The target was Lmo2707, a protein from the Bacillota, and the sequence used may be only one domain of it. The site lay across two helical stretches and their adjoining loops, with acidic residues alongside aromatic and aliphatic ones. The binder was a nanobody, numbered here sequentially rather than by an antibody scheme. All structures and binding effects came from computation, not experiment.

Target: MIILNCPMKRDYITELLETYDKDGVTFKKIDEKGMKLTFETNIEDEEKAAKIAKETIKATEIGSVLYFQVSVG

Starting nanobody: QVQLVESGGGLVQVGGSLRLSCVVSGSFSSYRILGWYRQAPGKRREMVADIFSSGKTFYAGSVKGRFTISRDNAKKTSYLQMNNVKPEDTGVYYCRLLSSGDYWGQGTQVTVSS

A model of the two together, with the target as the first chain:
Amino acid sequence: MIILNCPMKRDYITELLETYDKDGVTFKKIDEKGMKLTFETNIEDEEKAAKIAKETIKATEIGSVLYFQVSVG
Amino acid sequence: QVQLVESGGGLVQVGGSLRLSCVVSGSFSSYRILGWYRQAPGKRREMVADIFSSGKTFYAGSVKGRFTISRDNAKKTSYLQMNNVKPEDTGVYYCRLLSSGDYWGQGTQVTVSS
């Protein structure tokens, strides 16, 4: 599972990950508690999925200036 | 190859309306985020509105309630309806497509006059 701690713009981040469509990789939000978002991914390499999530967020203007952390849980 | 061409910019009076169009050439079905951005003189380029492939829309706080982003898949066109324009809306407006690649139009000038 992929865990994001994101204080702001969580709706935008959710939409950003759930619409990700490159190389067959997908994310699905399965939980949201406070500033913590939890996503399932369809790939087994969760460290790679965490890198993909971080990179796609930072590619947006909003995401490039957000404070957030991505970890494998 | 994806190309974005904006149109519809020009002079508009305070409180007036203007509709910007962005025609996308290439495959539209793989596109994840269509957006409109703007840059005022001496300022950083800022997001105005995004529309995701899901249909979900997001707006900058300064334009919420006044601007509407939409898309017409049959015409491969994104629209920004600007209503009740203000002097701070003056700037160059850029269409953006973010998918596996990141594509920008050349920009169209919007000038709000009193």

The starting nanobody, the first lead, set CDR2 against the target's Asp11–Thr19 helix. CDR1 reached the end of that helix, while CDR3 and the framework met the target around Ala59 and Glu61.

## Design 1: Ser53→Ala

Ser53 in CDR2 only grazed the target's Thr19. The Ser53→Ala variant was thought to leave the binder less able to bind, and was dropped. It could not be placed reliably on the target. So light a contact hardly explains the loss, though the hydroxyl may have helped shape the loop.

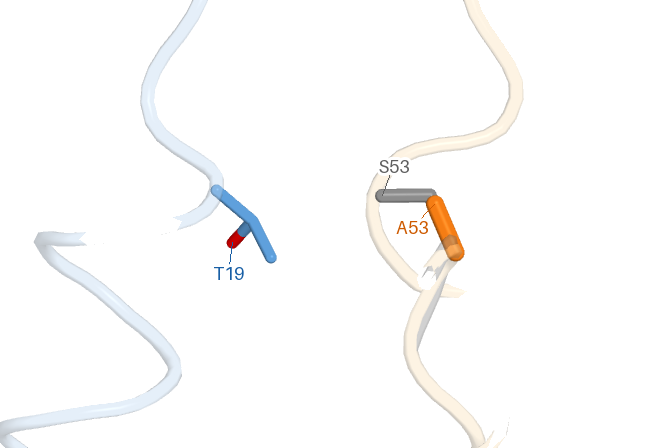
Ser53→Ala near Thr19, with the old side chain gray, the new one orange and target residues blue. Dashes in these pictures mark polar contacts in a single prediction; some don't hold up in repeat predictions, and the text doesn't count them.

## Design 2: Arg32→Thr/Ser54→Gly/Arg96→Trp

Arg32 in CDR1 lay against the target's Thr19 and Tyr20 and hydrogen-bonded to Thr19, Thr56 and the Leu16 backbone. Ser54 in CDR2 bonded to the target's Glu15, and Arg96 in CDR3 to its Ala59 backbone. The variant's engagement likely faded sharply, so the lead stood. No dependable pose emerged. Stripping polar contacts from all three loops may have been too much, but no single edit could be blamed.

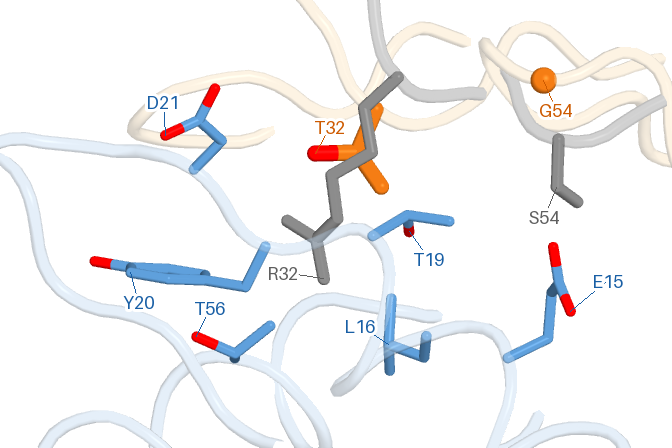
Arg32→Thr and Ser54→Gly with target residues Glu15, Leu16, Thr19, Tyr20, Asp21 and Thr56.

## Design 3: Arg96→Leu

This edit replaced the arginine that bonded to the target's Ala59 backbone. It was expected to leave affinity about intact, and was not kept. Leu96 found no lasting partner, and the binder's Arg32 lost its bond to Thr19. The Ala59 bond therefore seemed dispensable here.

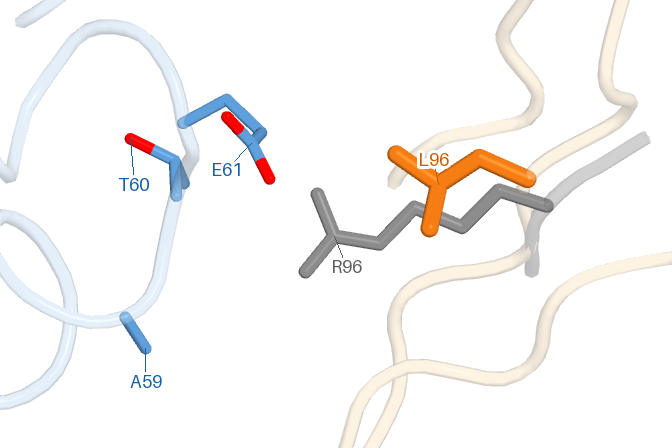
Arg96→Leu beside the target's Ala59, Thr60 and Glu61.

## Design 4: Tyr31→Leu

Tyr31 in CDR1 had no stable contact with the target. The variant was predicted to be better able to bind, and became the current lead. Leu31 made no stable contact either, but Ser100 in CDR3 now rested against the target's Lys22. The benefit was probably indirect, perhaps from a change in how the loops settled.

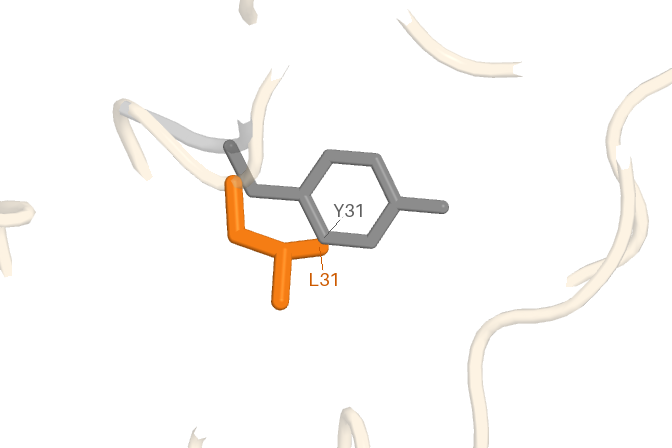
Tyr31→Leu, with no target residue near enough to draw.

## Design 5: Ser100→Lys

Ser100 in CDR3 leaned on the target's Lys22. With lysine there, engagement likely weakened, and the lead was unchanged. Lys100 still touched Lys22, while framework Met47 lost a contact with the target's Ile62. Bringing like charges together was a plausible cost.

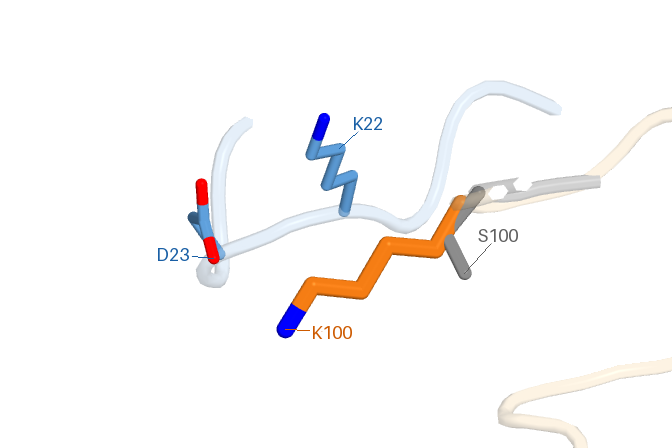
Ser100→Lys near the target's Lys22 and Asp23.

## Design 6: Phe58→Arg

Phe58 in CDR2 covered the target's Asp11, Tyr12 and Glu15. Phe58→Arg was expected to lower affinity greatly, and was discarded. The pose became uncertain. Arginine might seem a match for those carboxylates, but this patch apparently preferred a flat, nonpolar ring.

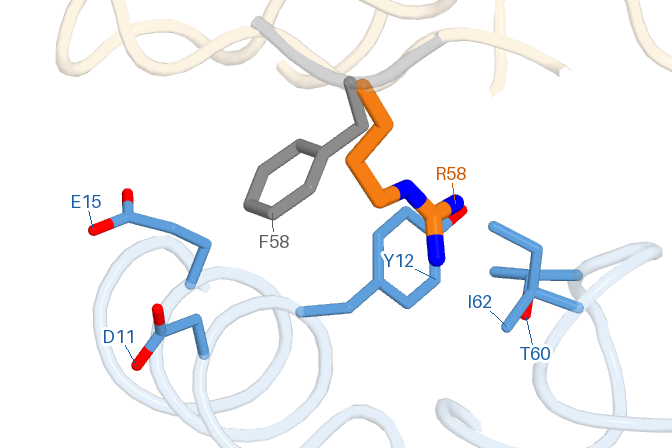
Phe58→Arg laid onto the earlier pose, with the target's Asp11, Tyr12, Glu15, Thr60 and Ile62.

## Design 7: Arg32→Phe/Phe58→Ser/Arg96→Gly

These edits replaced the binder's Arg32 near Thr19, its Phe58 over Tyr12 and its Arg96 at the Ala59 backbone. The variant was thought to be far less able to bind, and was set aside. It had no convincing placement. Losing the Phe58 ring fitted the previous result, although the other edits may have contributed.

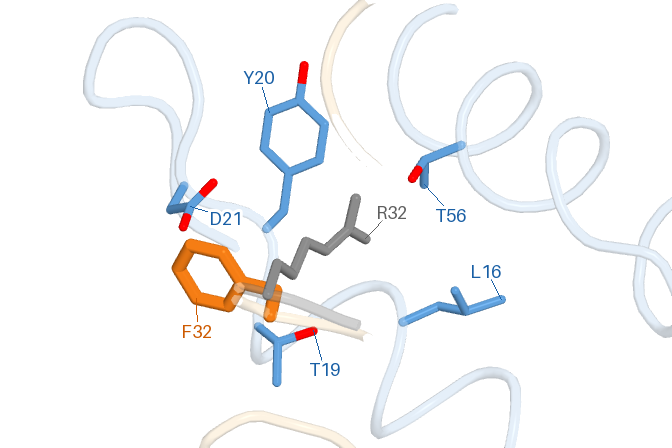
Arg32→Phe laid onto the earlier pose, with the target's Leu16, Thr19, Tyr20, Asp21 and Thr56.

## Design 8: Ser99→Gly

Ser99 in CDR3 had no persistent target partner. The variant's engagement likely remained steady, and the current lead stayed. Gly99 made no lasting contact, and neighbouring Ser100 slipped off the target's Lys22, apparently at little cost.

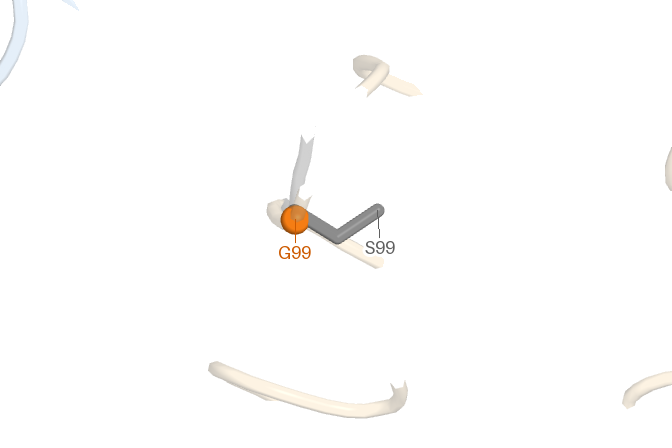
Ser99→Gly, with no target residue within drawing range.

## Design 9: Leu98→Arg

Leu98 in CDR3 sat against the target's Ala59 and Thr60. The edit was expected to lower affinity, and was not carried forward. Arg98 and Arg96 both formed salt bridges with the target's Glu61, and framework Tyr37 hydrogen-bonded to it. However, Met47 left Glu61 and Arg96 released the Ala59 backbone. The added charge pairing seemingly did not repay the lost nonpolar packing.

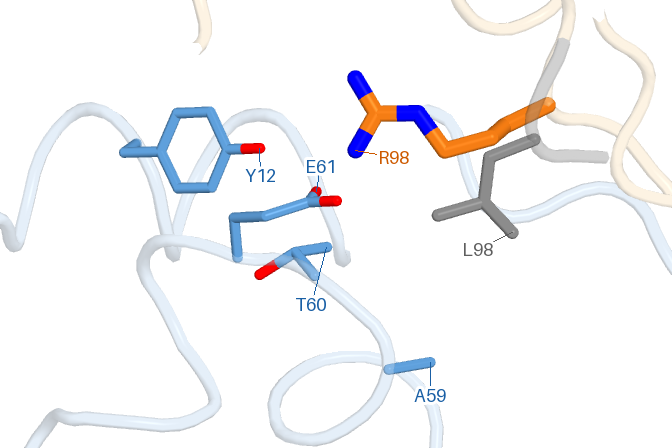
Leu98→Arg with the target's Tyr12, Ala59, Thr60 and Glu61.

## Design 10: Ser53→Tyr

This edit put a large ring where Ser53 brushed the target's Thr19. The variant was predicted to be much less able to bind, so serine stayed. No trustworthy pose was found. Since alanine had also fared poorly, the loop may have needed a residue both small and polar.

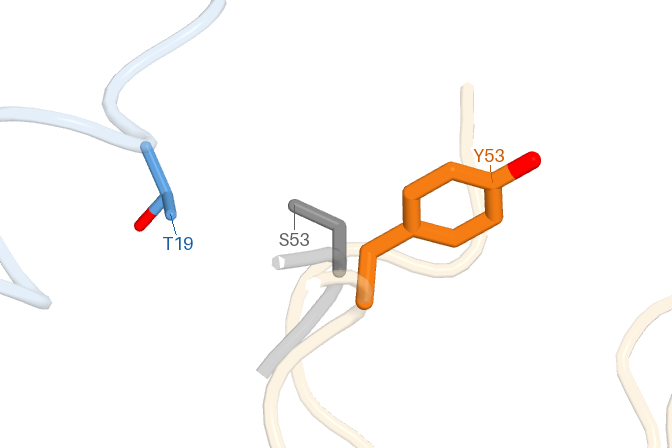
Ser53→Tyr beside the target's Thr19.

## Design 11: Ser30→Leu/Phe52→Asp/Arg96→Lys

Ser30 in CDR1 hydrogen-bonded to the target's Asp21, and Arg96 to its Ala59 backbone. Phe52 in CDR2 nestled among the target's Tyr12, Glu15, Leu16 and Thr19. Engagement likely fell steeply, and the variant was dropped. Its position on the target was unresolved. Trading a central ring for a carboxylate beside Glu15 was a natural suspect, but that edit was never tested alone.

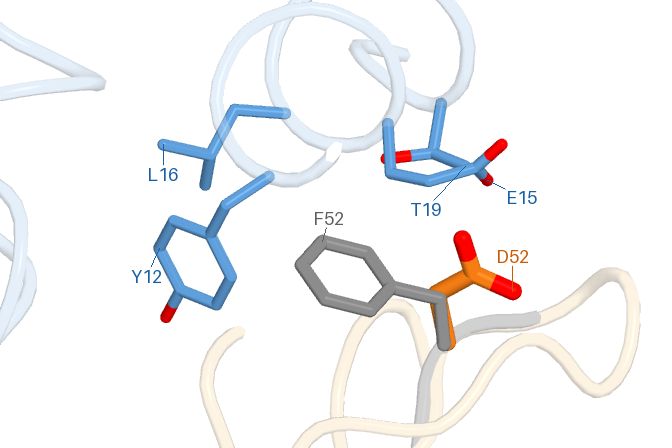
Phe52→Asp laid onto the earlier pose, with the target's Tyr12, Glu15, Leu16 and Thr19.

## Design 12: Arg32→Gln/Ile33→Leu/Ser99→Gly

Arg32 bonded to the target's Leu16 backbone, Thr19 and Thr56, and lay against Tyr20. Ile33, also in CDR1, skimmed Leu16, while Ser99 had no steady partner. Together the edits were expected to raise affinity, and all entered the current lead.

Gln32 kept the Leu16 and Thr19 bonds, gave up Tyr20 and Thr56, and bonded to the target's Lys22. Leu33 lightly touched Tyr12 and Thr60, and the Gly99 backbone bonded to Lys22 as Ser100 let go. A neutral amide can accept a hydrogen bond from lysine, which arginine's side chain cannot. Still, credit belonged to the combination, especially as Ser99→Gly alone had changed little.

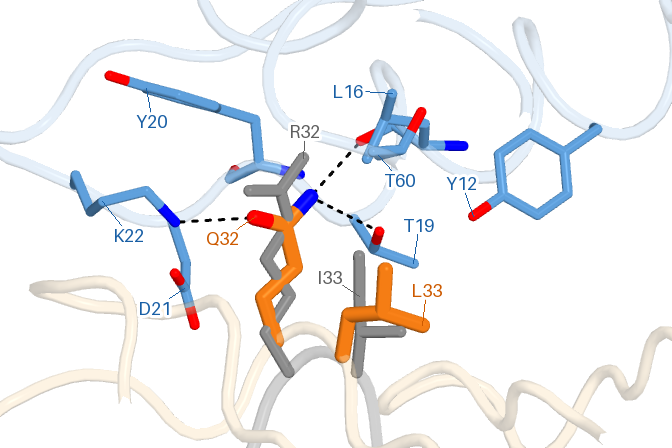
Arg32→Gln and Ile33→Leu with the target's Tyr12, Leu16, Thr19, Tyr20, Asp21, Lys22 and Thr60.

## Design 13: Ser30→Asn

Ser30 hydrogen-bonded to the target's Asp21. The Ser30→Asn variant was thought to be less able to bind, and was not adopted. Asn30 bonded to the backbone of Asp21 instead, suggesting that the short hydroxyl had the better reach and geometry.

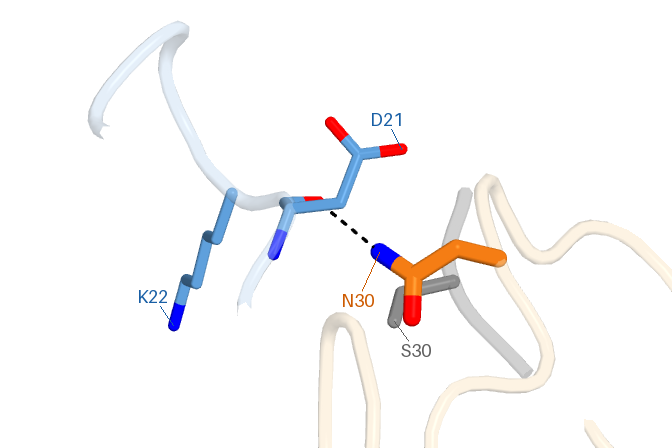
Ser30→Asn near the target's Asp21 and Lys22.

## Design 14: Gly99→Arg

Gly99 bonded through its backbone to the target's Lys22. The variant's engagement likely dropped substantially, so glycine remained. Arg99 merely lay against Lys22, without the hydrogen bond. Serine had been tolerated here earlier, so bulk and positive charge were the probable trouble.

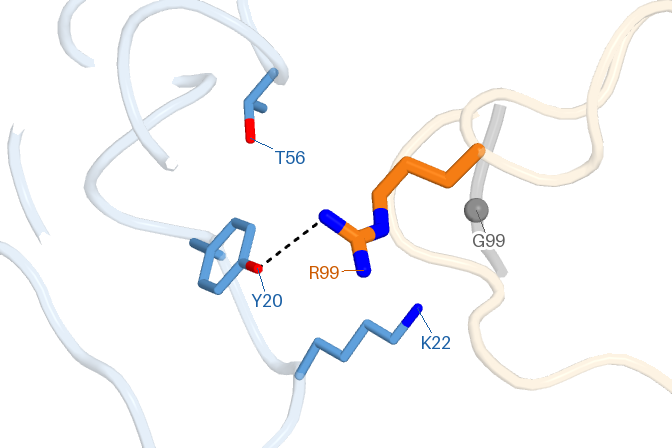
Gly99→Arg, with the old binder laid onto the new pose, near the target's Tyr20, Lys22 and Thr56.

## Design 15: Asp102→Val

Asp102 in CDR3 made no sustained contact with the target. The edit was expected to raise affinity greatly, and this design became the current lead. Val102 only brushed the target's Ala59, but Arg96 gained a salt bridge with Glu61, while Met47 lost contact with Glu61 and Leu98 with Ala59. Removing the carboxylate may have freed Arg96 from an internal pairing, or eased repulsion from the acidic site.

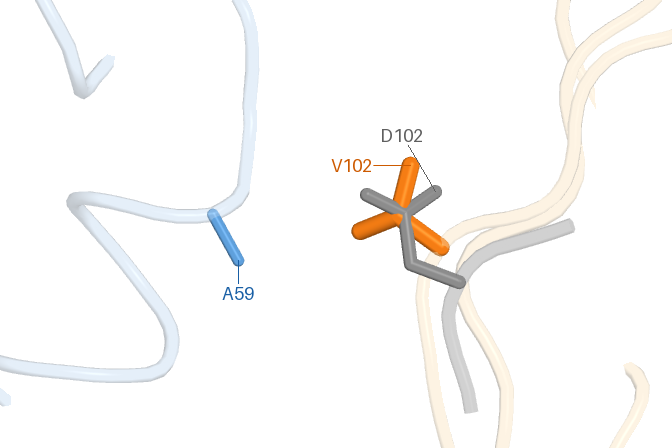
Asp102→Val beside the target's Ala59.

## Design 16: Asp50→Tyr

Asp50 in CDR2 sat against the target's Tyr12 and hydrogen-bonded to it. The variant was predicted to be far less able to bind, and was discarded. Tyr50 contacted Tyr12 and Ile62 and bonded to the Glu61 backbone, but the Tyr12 hydrogen bond vanished. So did the Arg96 salt bridge and the bonds from Gln32 and Gly99 to Lys22. The larger ring probably shifted the whole binder.

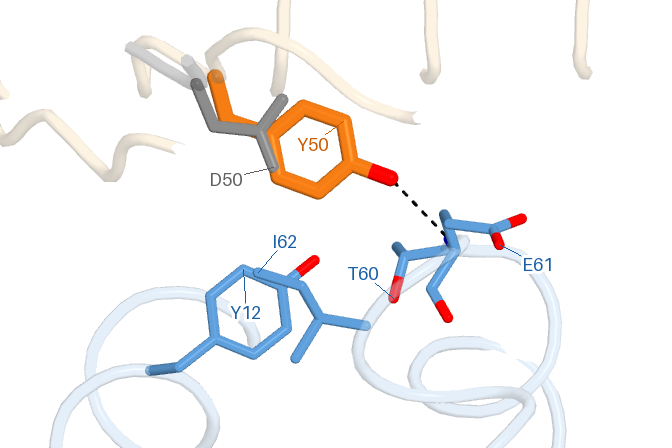
Asp50→Tyr with the target's Tyr12, Thr60, Glu61 and Ile62.

## Design 17: Leu33→Ile

This edit restored the starting residue where Leu33 glanced off the target's Tyr12 and Thr60. Engagement likely faded markedly, and leucine was retained. Ile33 lightly touched Tyr12 and Leu16, and Leu98 regained Ala59, but the Arg96–Glu61 salt bridge was lost. Leucine thus mattered in this background, perhaps because isoleucine's branch near the backbone displaced its neighbours.

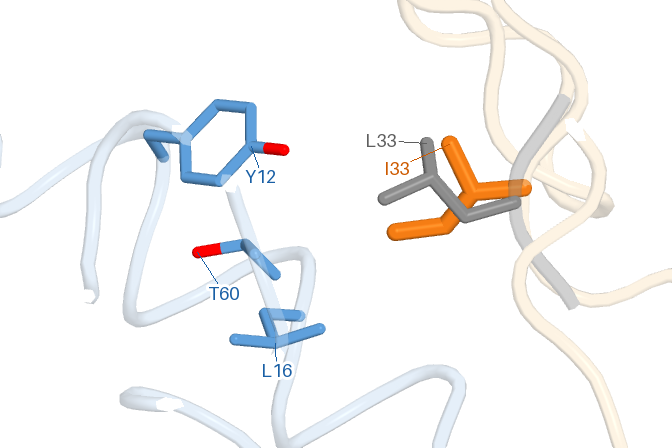
Leu33→Ile with the target's Tyr12, Leu16 and Thr60.

## Design 18: Leu31→Phe/Gln32→Tyr/Val102→Ser

Leu31 now just reached the target's Asp21, and Val102 its Ala59. Gln32 bonded to the Leu16 backbone, Thr19 and Lys22. The edits were expected to lower affinity severely, and none was kept. Phe31 and Ser102 had no stable contacts, while Tyr32 lay against Leu16, Thr19, Tyr20 and Thr56 without hydrogen bonds. Ser30 lost Asp21, and the backbone bond to Lys22 passed from Gly99 to Ser100. The broken polar network was a plausible cause, though the edits could not be separated.

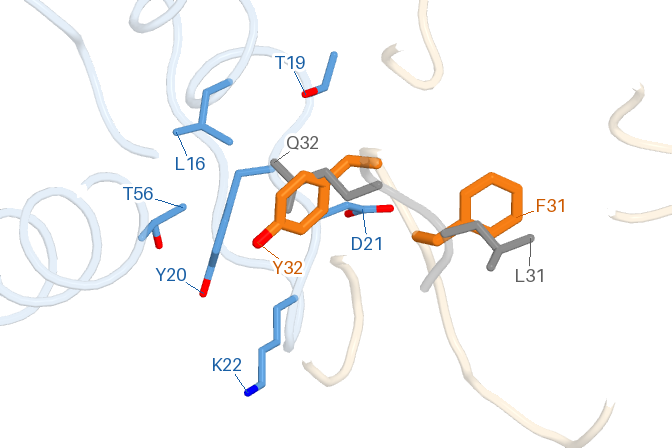
Gln32→Tyr and Leu31→Phe with the target's Leu16, Thr19, Tyr20, Asp21, Lys22 and Thr56.

## The final design and the target's preferences

The best overall was design 15, carrying Tyr31→Leu/Arg32→Gln/Ile33→Leu/Ser99→Gly/Asp102→Val. It was predicted to bind far better than the start, with a confidently modelled interface.

Final nanobody: QVQLVESGGGLVQVGGSLRLSCVVSGSFSSLQLLGWYRQAPGKRREMVADIFSSGKTFYAGSVKGRFTISRDNAKKTSYLQMNNVKPEDTGVYYCRLLGSGVYWGQGTQVTVSS

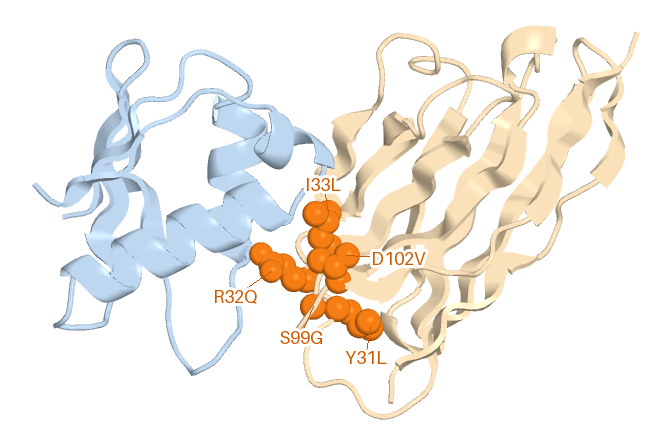
The final complex, with the target pale blue, the binder pale orange and side chains that differ from the start as orange spheres.

Against the target's Asp11–Thr19 helix, the predictions favored keeping CDR2 as it began: rings at 52 and 58, compact Asp50 bonded to Tyr12, and serine at 53. Ser54 and Lys56 met Glu15, though neither was tested alone. At the target's Thr19–Lys22 stretch, they favored neutral hydrogen-bonding partners in Ser30, Gln32 and the Gly99 backbone. Around its Ala59 and Glu61, they favored nonpolar Leu98 and Val102, with Arg96 making the salt bridge and Tyr37 alongside. Leucines at 31 and 33 helped despite little direct contact.

The predictions argued against bulk at binder positions 50 and 53, positive side chains at 99 and 100 beside Lys22, and aspartate at 102. They also disfavored trading Phe58 or Leu98 for arginine, however inviting the nearby acidic residues looked.